# Editing a nanobody against a STAS domain-containing protein

The target is a STAS domain-containing protein from the Rhizobium/Agrobacterium group.

Target sequence: MVPEILTLPSSLSIRGITAAHESLLDALKTNKAVTIDIPADAHADLSFIQLIEASRVYARTEGKYVTLMKPASQSVLDTLRRGGFLNDMDEASRLFWLHGKEIQ

Starting nanobody, numbered sequentially along the chain: EVQLVESGGGLVQAGGSLRLSCAASGSIIGFYLVGWYRQAPGKQRVVVASISGYDITTYSNSVKGRFTISRDNAKNTVYLQMNSLKPEDTAVYYCWLRDYSEKLYWGQGTQVTVSS

The predicted pose of the binder on its target:
């Protein structure tokens, strides 16, 4: 299986999230596996985290797969922390978001 | 079903080096993430290093700069080069693979013992 690579824009806050949502939905509708490439300099907020988490649920329900090309950048990691996602994060989520890197 | 066999462990003095190998029974190109755990006696297992299908690597803070993960897709093998070893690195080291469905495969482990 070779995943479709989806490169997201650097603006991933509430103002830019609609385009990312549409791109991710389209990629998941047409592909069994999607690897998301989040630019290292991306400006993400909680709406982006929620979009990614919703996409993981959707993919699981549809027998599809979502992965990240790179572990979360510091900006995304800080957003995960502010949103409380790092509290009691299970191993599957740590491998998904961080590729196993230590939190903090 | 893929099977993993680790090798290269042993006893080494502090400051020394070891290279761990993990031979897979099948192709590793189809795996999203591959890496190494270690588990010291009485401790939880922890991720030491990982490498993605795009050669993006991660390292725990305790090994960064001393350990290097790599892979050879033609030989279906994952490596962990361990330099500047410390007694704190003493553990059983496990190779693991994670496929795109998030299924995790791991081997039997290889013992690394670092004496002072």
């Amino acid at each position: 299986m070779v995943p479709e690579i989806l490169t997201l824009p650097s603006s991933l806050s509430i103002r830019g999230i609609t385009a990312a949502h549409e791109s991710l939905l389209d990629a998941l509708k047409t592909n069994k596996a999607v690897t998301i490439d989040i630019p290292a300099d991306a400006h993400a907020d909680l709406s982006f985290i929620q979009l990614i988490e919703a996409s993981r649920v959707y993919a699981r329900t549809e027998g599809k797969y979502v992965t990240l090309m790179k572990p979360a950048s510091q900006s995304v990691l800080d957003t995960l922390r502010r949103g409380g996602f790092l509290n009691d994060m299970d191993e599957a989520s740590r491998l998904f978001w961080l590729h196993g890197k230590e939190i903090q | 079903e893929v099977q993993l066999v680790e090798s290269g462990g042993g006893l080494v003095q502090a400051g020394g080096s070891l290279r761990l190998s993990c031979a897979a029974s099948g192709s590793i190109i189809g795996f999203y993430l591959v890496g190494w755990y270690r588990q010291a006696p009485g401790k939880q297992r922890v991720v030491v290093a990982s490498i993605s299908g795009y050669d993006i690597t991660t390292y725990s803070n305790s090994v960064k700069g001393r350990f290097t993960i790599s892979r050879d897709n033609a030989k279906n093998t994952v490596y962990l080069q361990m330099n500047s070893l410390k007694p704190e690195d003493t553990a059983v080291y496990y190779c693991w693979l994670r496929d795109y469905s998030e299924k995790l495969y791991w081997g039997q482990g290889t013992q690394v013992t670092v004496s002072s």

Every structure here, and every verdict on binding, is computed rather than measured.

## Trial 1: threonine 58 to tyrosine

Changing threonine 58 to tyrosine in the binder's CDR2 loop gives a poorer predicted binder than the starting design. The threonine rests against target Pro71 and Lys101. Tyrosine keeps Lys101 but leaves Pro71, meeting target Gly100 and hydrogen bonding to the backbone of target Glu102. Binder Tyr32 gains contacts too, so added contacts alone do not make a better design. The ring may be too large to sit beside the proline.

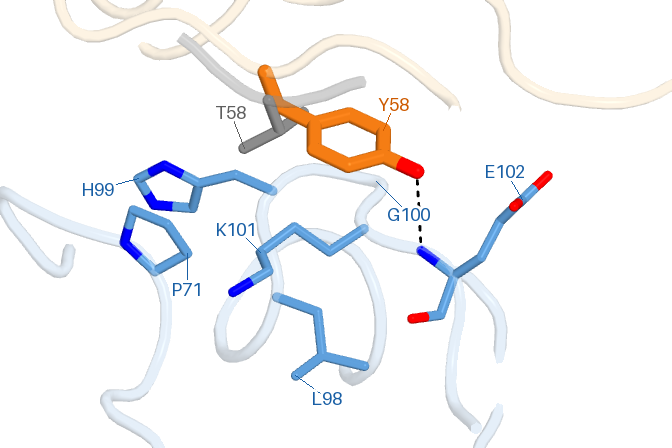
Threonine 58 to tyrosine near target Pro71, Gly100, Lys101 and Glu102, with the old side chain gray, the new one orange and target residues blue. Only one of the repeated predictions is pictured each time, with dashes for its possible hydrogen bonds; the text follows the consensus of the predictions, so the two can differ.

## Trial 2: arginine 98 to tyrosine

With arginine 98 changed to tyrosine in CDR3, the nanobody is predicted to bind more tightly, and this becomes the best design so far. Both side chains lie against target Ala92 and Leu95 and hydrogen bond to the Ala92 backbone. A rigid, uncharged ring plausibly suits this nonpolar stretch of helix better than a flexible, charged chain. Elsewhere, binder Thr58 loses target Pro71, while binder Tyr32 gains contact with target His99 and hydrogen bonds to the backbone of Leu68 and Phe96.

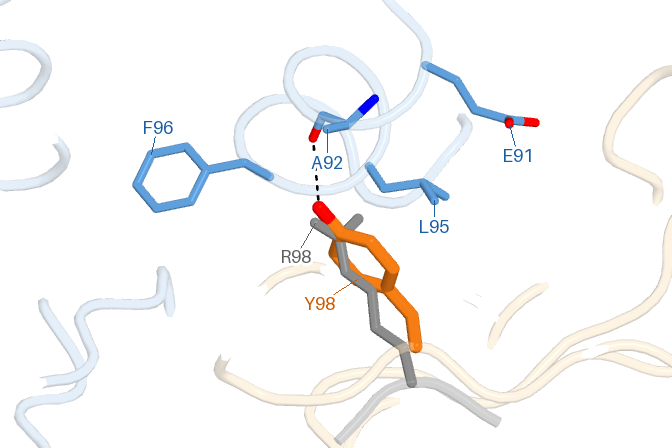
Arginine 98 to tyrosine, beside target Ala92 and Leu95.

## Trial 3: leucine 104 to arginine

Leucine 104 to arginine, in CDR3, leaves predicted binding about the same and is not kept. The leucine only grazes target Glu91 and Leu95, whereas arginine forms a salt bridge with Glu91. Losses elsewhere may offset it: binder Tyr98 no longer hydrogen bonds to target Ala92, binder Ile56 leaves target Met69, and binder Asn61 loses a hydrogen bond to target Glu102.

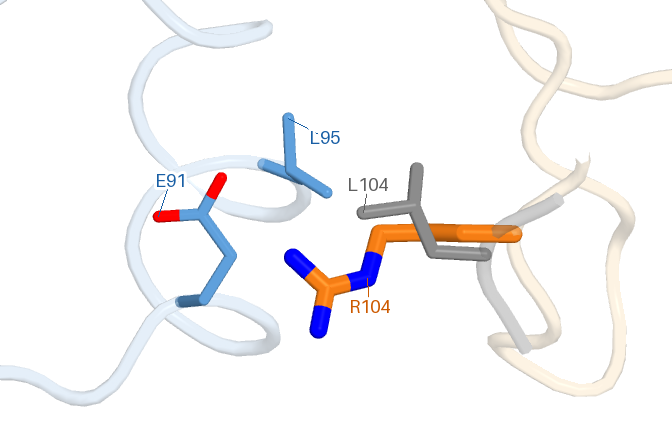
Leucine 104 to arginine, with target Glu91 and Leu95.

## Trial 4: leucine 104 to isoleucine

The design with leucine 104 changed to isoleucine ranks level with the best so far, so leucine stays. Isoleucine is the same size but branches closer to the backbone, and it settles against target Glu91 and Leu95, which leucine only brushes. The closer fit brings no evident benefit, suggesting that this position is peripheral.

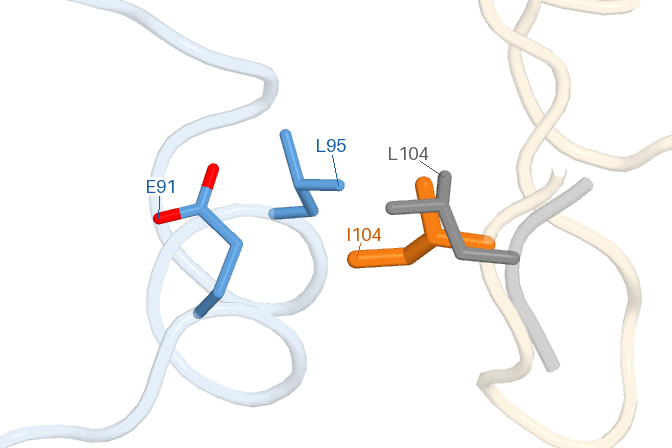
Leucine 104 to isoleucine, next to target Glu91 and Leu95.

## Trial 5: tyrosine 32 to asparagine

Predicted binding holds steady when tyrosine 32 becomes asparagine in CDR1, and the edit is set aside. The tyrosine touches target Thr67, Phe96 and His99, and hydrogen bonds to His99 and the backbone of Leu68 and Phe96. The shorter asparagine makes no lasting contact. However, neighbouring binder Phe31 now meets target Val2 and Pro3, which may make up for the loss.

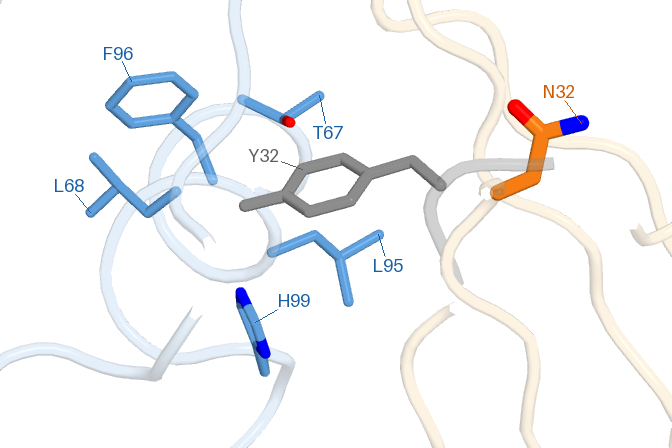
Tyrosine 32 to asparagine, with target Thr67, Leu68, Phe96 and His99.

## Trial 6: threonine 58 to valine

Threonine 58 to valine makes a better predicted binder and joins Tyr98 in the best design so far. Before the edit, the threonine touches target Lys101 and hydrogen bonds to the backbone of His99. Valine has nearly the same shape, with a methyl in place of the hydroxyl. It gives up the hydrogen bond, keeps Lys101 and restores contact with target Pro71. Together with the tyrosine trial, this suggests that the site prefers a compact, nonpolar side chain.

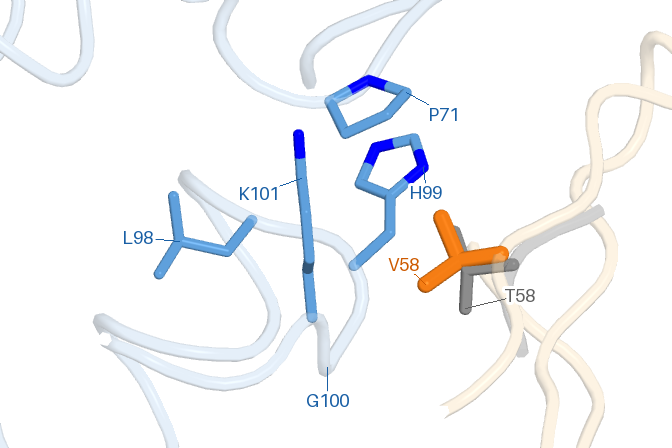
Threonine 58 to valine, among target Pro71, His99 and Lys101.

## Trial 7: leucine 104 to lysine

Changing leucine 104 to lysine makes little difference to predicted binding, and leucine is retained. Lysine turns a glancing contact with target Glu91 into a salt bridge. As with arginine, binder Tyr98 loses its hydrogen bond to target Ala92; binder Tyr32 and Ser60 also lose contacts. In the starting design Glu91 already pairs with the binder's framework residues Tyr37 and Arg45, so another positive partner may add little.

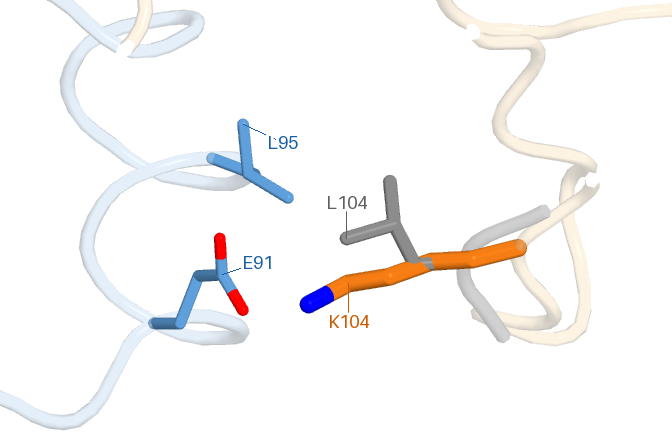
Leucine 104 to lysine, with target Glu91 and Leu95.

## Trial 8: tyrosine 54 to histidine

Tyrosine 54 to histidine, in CDR2, ranks neither higher nor lower and is not carried forward. The smaller ring covers the same target residues, Ile5, Thr35 and Met69, and adds a hydrogen bond to Thr35. Among the changes elsewhere, binder Glu102 gains a salt bridge with target Arg60 and binder Ile56 loses target Met69. Either ring appears adequate for this patch.

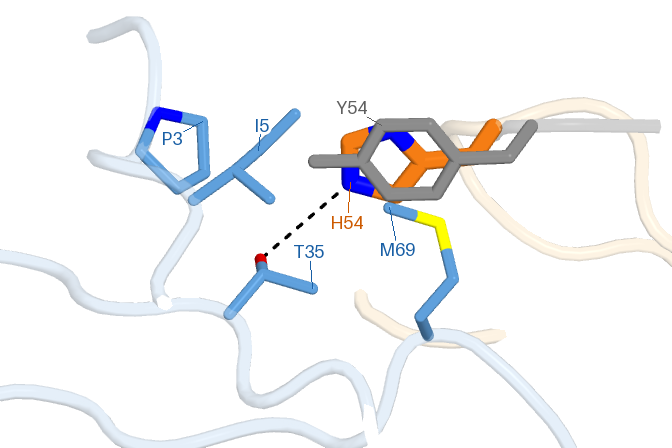
Tyrosine 54 to histidine, against target Ile5, Thr35 and Met69.

## Trial 9: tyrosine 32 to leucine

With tyrosine 32 changed to leucine, predicted binding is essentially unchanged, and tyrosine stays. Leucine cannot make the tyrosine's hydrogen bonds to target Leu68, Phe96 and His99, and it finds no stable contact of its own. Binder Phe31 again picks up target Val2 and Pro3, and binder Glu102 reaches target Arg60. These gains may compensate, although binder Ser60 loses a contact.

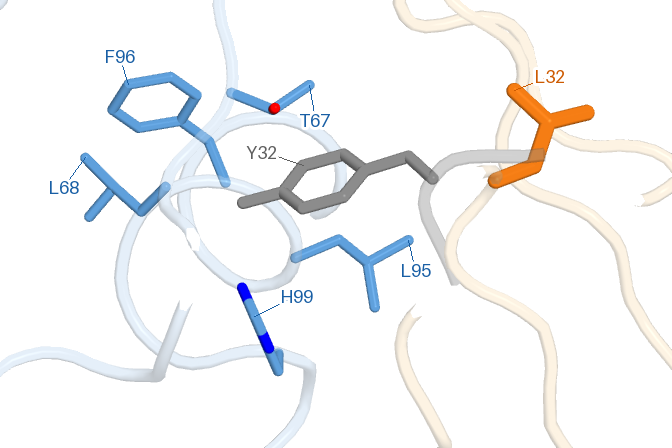
Tyrosine 32 to leucine, near target Thr67, Leu68, Phe96 and His99.

## Trial 10: serine 52 to tyrosine

Serine 52 to tyrosine, in CDR2, is predicted to bind far more weakly and is discarded. The serine lies just within reach of target Met69 and His99. Tyrosine presses on Met69, but the whole nanobody shifts, with binder Tyr32 losing target Phe96 and binder Tyr54 losing target Ile5. The likely reading is that there is no room for a ring here. A residue with little contact is not always a gap waiting to be filled.

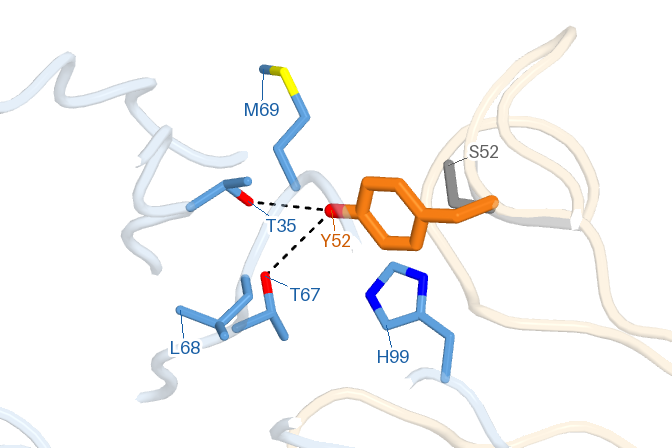
Serine 52 to tyrosine, beside target Met69 and His99.

## Trial 11: isoleucine 56 to valine

Trimming isoleucine 56 to valine in CDR2 yields a comparable predicted binder, so the design keeps isoleucine. The isoleucine spans target Met69 and Lys70, while valine, a carbon shorter, reaches only Lys70. The contact between this position and Met69 therefore seems to contribute little.

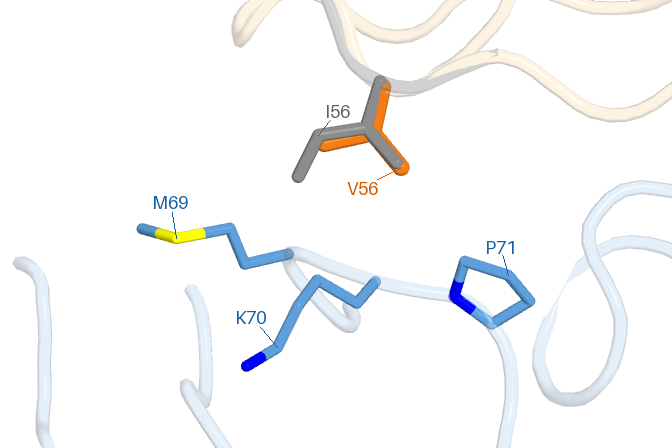
Isoleucine 56 to valine, with target Met69 and Lys70.

## Trial 12: tyrosine 32 to methionine

The ranking hardly moves when tyrosine 32 becomes methionine, and the edit is dropped. Though long and flexible, methionine takes over none of the ring's contacts around target Thr67, Phe96 and His99. Binder Phe31 once more finds partners, this time target Met1, Pro3 and Ala33, while binder Val58, Ser60 and Asn61 lose contacts. The loop seems able to lean on Phe31 when Tyr32 is missing.

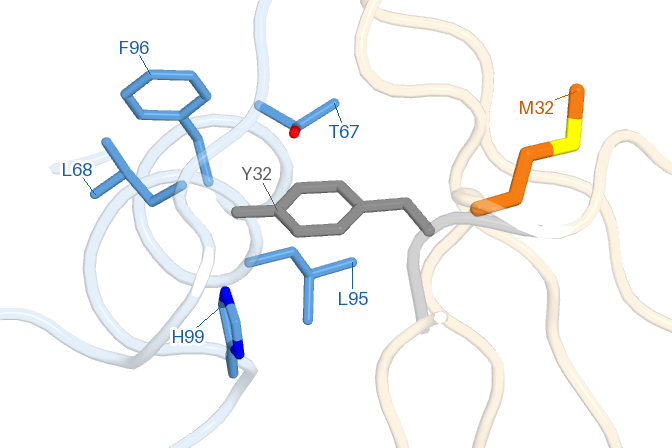
Tyrosine 32 to methionine, with target Thr67, Leu68, Phe96 and His99.

## Trial 13: tyrosine 100 to phenylalanine

Predicted binding is stronger with tyrosine 100 changed to phenylalanine in CDR3, and the edit joins Tyr98 and Val58 in the best design so far. The tyrosine lies on target Pro3, Tyr65 and Thr67 with no hydrogen bond to the target. Phenylalanine keeps those contacts and adds target Met1, while binder Leu104 closes on target Leu95. Burying an unpaired hydroxyl is costly, which may explain why a plain ring suits this largely nonpolar surface.

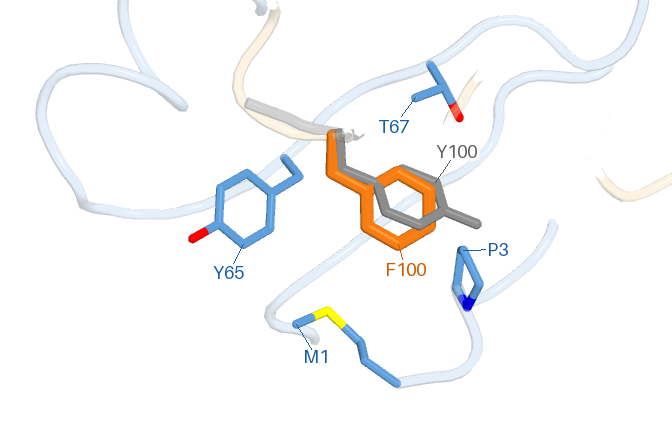
Tyrosine 100 to phenylalanine, against target Met1, Pro3, Tyr65 and Thr67.

## Trial 14: tyrosine 32 to leucine

Tyrosine 32 to leucine, now made alongside Phe100, ranks lower and is not kept. As before, the tyrosine's contacts with target Thr67, Leu68, Phe96 and His99 vanish, and leucine makes no steady ones. This time binder Phe31 gains only target Met1, which binder Phe100 loses. The two rings may be competing for the same spot, leaving the loss uncompensated. An edit that is neutral in one design can be costly in another.

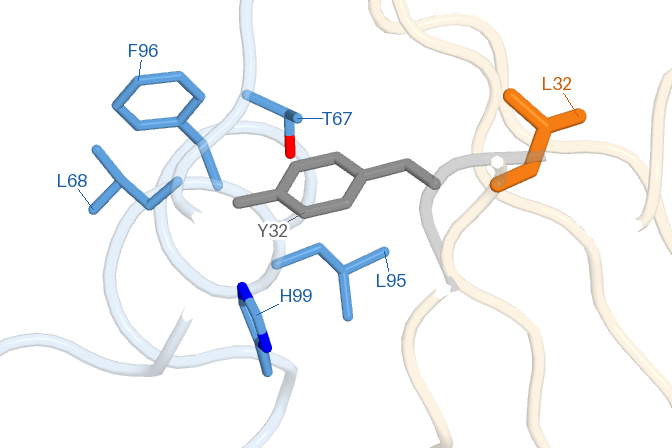
Tyrosine 32 to leucine in the Phe100 design, near target Thr67, Leu68, Phe96 and His99.

## Trial 15: leucine 33 to isoleucine

Changing leucine 33 to isoleucine in CDR1 gives weaker predicted binding, so leucine remains. Leucine bridges target Leu95 and His99, whereas isoleucine holds only His99. The two are equally large and similarly nonpolar, so shape is the probable cause: leucine carries its branch farther out, where it can reach Leu95.

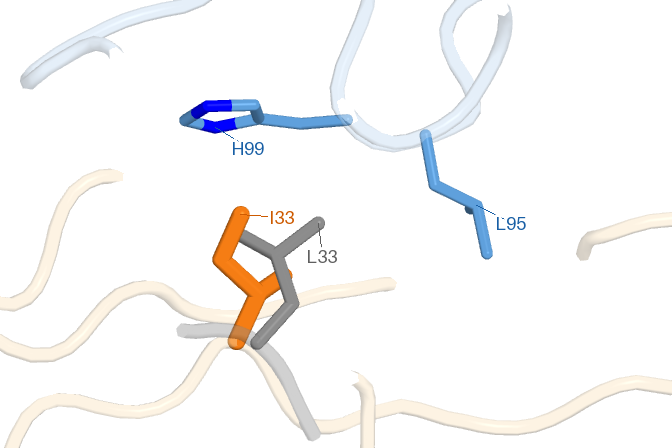
Leucine 33 to isoleucine, with target Leu95 and His99.

## Trial 16: leucine 33 to glutamate

Leucine 33 to glutamate makes a much poorer predicted binder and is rejected. The variant cannot be placed reliably on the target, so its contacts are unknown. If it sat as the best design so far does, a negative charge would replace the nonpolar contact with target Leu95 and His99. Stripping water from that charge would probably be expensive.

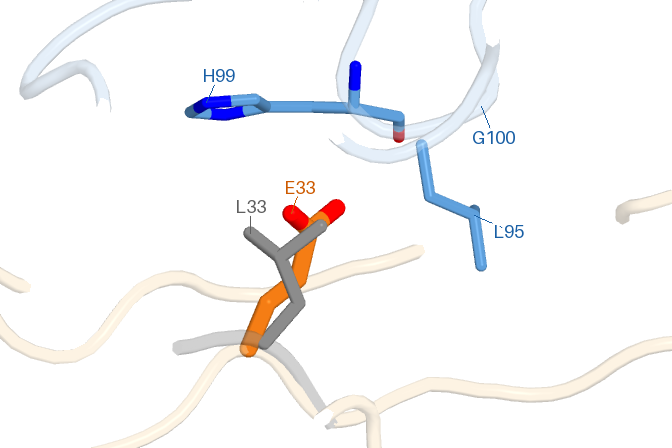
Leucine 33 to glutamate, with the variant laid onto the earlier design's pose beside target Leu95, His99 and Gly100.

## Trial 17: glutamate 102 to leucine

The nanobody ranks far lower when its CDR3 glutamate 102 becomes leucine, and the glutamate stays. That glutamate forms a salt bridge with target Arg56. Leucine has no charge to offer and makes no persistent contact. Binder Phe100 also loses target Met1, and binder Leu104 loses target Leu95, which suggests that the salt bridge helps hold the surrounding loop in place.

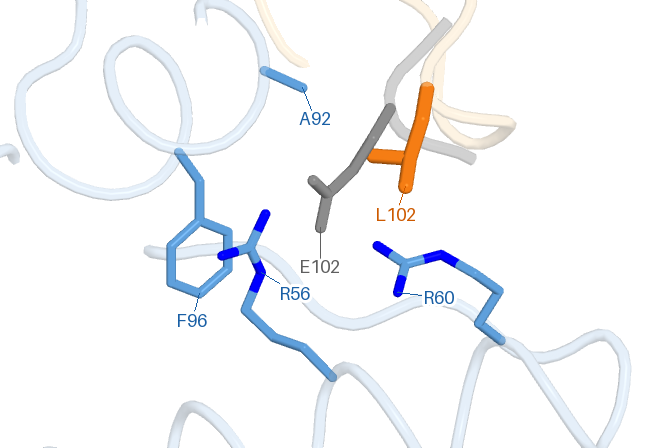
Binder glutamate 102 to leucine, near target Arg56 and Arg60.

## Trial 18: isoleucine 29 to glycine

Isoleucine 29 to glycine, in CDR1, leaves predicted binding much as it was and is not adopted. Isoleucine rests on target Tyr65, while glycine, with no side chain, only skims target Met1. Binder Phe100 and Ser101 also cover Tyr65, which may be why the isoleucine can be spared.

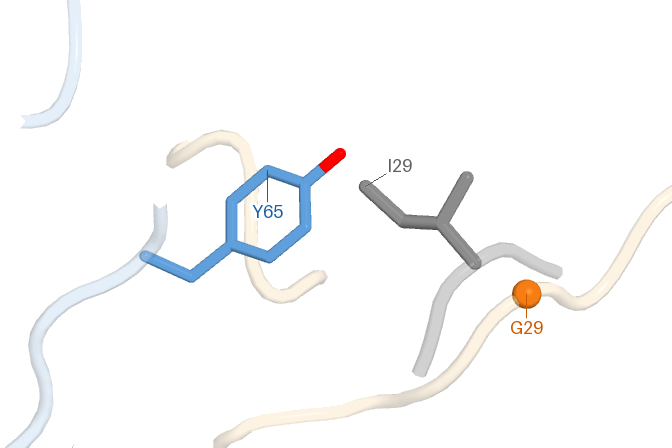
Isoleucine 29 to glycine, beside target Tyr65.

## Trial 19: leucine 33 to proline

With leucine 33 changed to proline, predicted binding is much weaker, and the edit is discarded. Proline loses both target Leu95 and His99 and makes only faint contact with Thr67. Its short ring lacks leucine's reach and may also distort the backbone. Every replacement tried here does worse, pointing to a need for both leucine's shape and its nonpolar character.

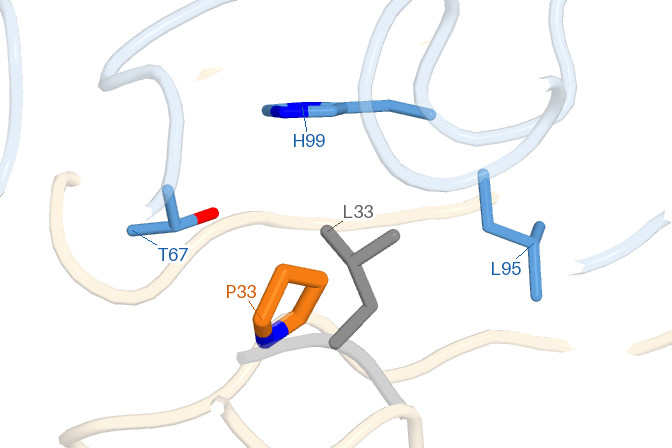
Leucine 33 to proline, with target Thr67, Leu95 and His99.

## The resulting design

The best design overall comes from trial 13 and carries arginine 98 to tyrosine, threonine 58 to valine and tyrosine 100 to phenylalanine. It ranks far higher than the start, and its interface is predicted with confidence.

Final sequence: EVQLVESGGGLVQAGGSLRLSCAASGSIIGFYLVGWYRQAPGKQRVVVASISGYDITVYSNSVKGRFTISRDNAKNTVYLQMNSLKPEDTAVYYCWLYDFSEKLYWGQGTQVTVSS

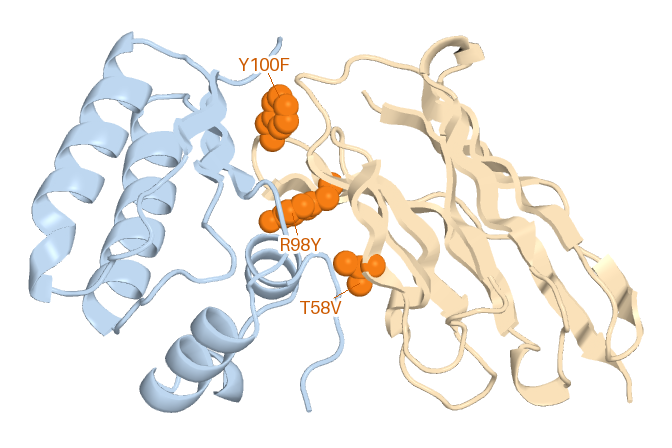
The whole final complex, with the target pale blue, the binder pale orange and the side chains that differ from the start as orange spheres.

## What this target wants from a binder

The predictions favor close nonpolar contact around target Leu95 and His99. Binder position 33 does best with leucine, while Trp96 and an uncharged tyrosine at 98 also cover Leu95. On either side, they favor phenylalanine at binder position 100 for target Met1, Pro3, Tyr65 and Thr67, and a compact valine at 58 for target Pro71 and Lys101.

Among the polar contacts, the predictions favor keeping binder Glu102 opposite target Arg56, and keeping binder Tyr32, with its hydrogen bonds, once Phe100 is present. Binder Tyr37 and Arg45 pair with target Glu91, and binder Ser50 bonds to the backbone of target His99, though no trial tests these residues.

Binder positions 29, 54, 56 and 104 tolerate the replacements tried, with no predicted gain even from a new salt bridge. The changes to avoid, by these predictions, are a bulky ring at 52 or 58, a charge, proline or altered branching at 33, and loss of the negative charge at 102.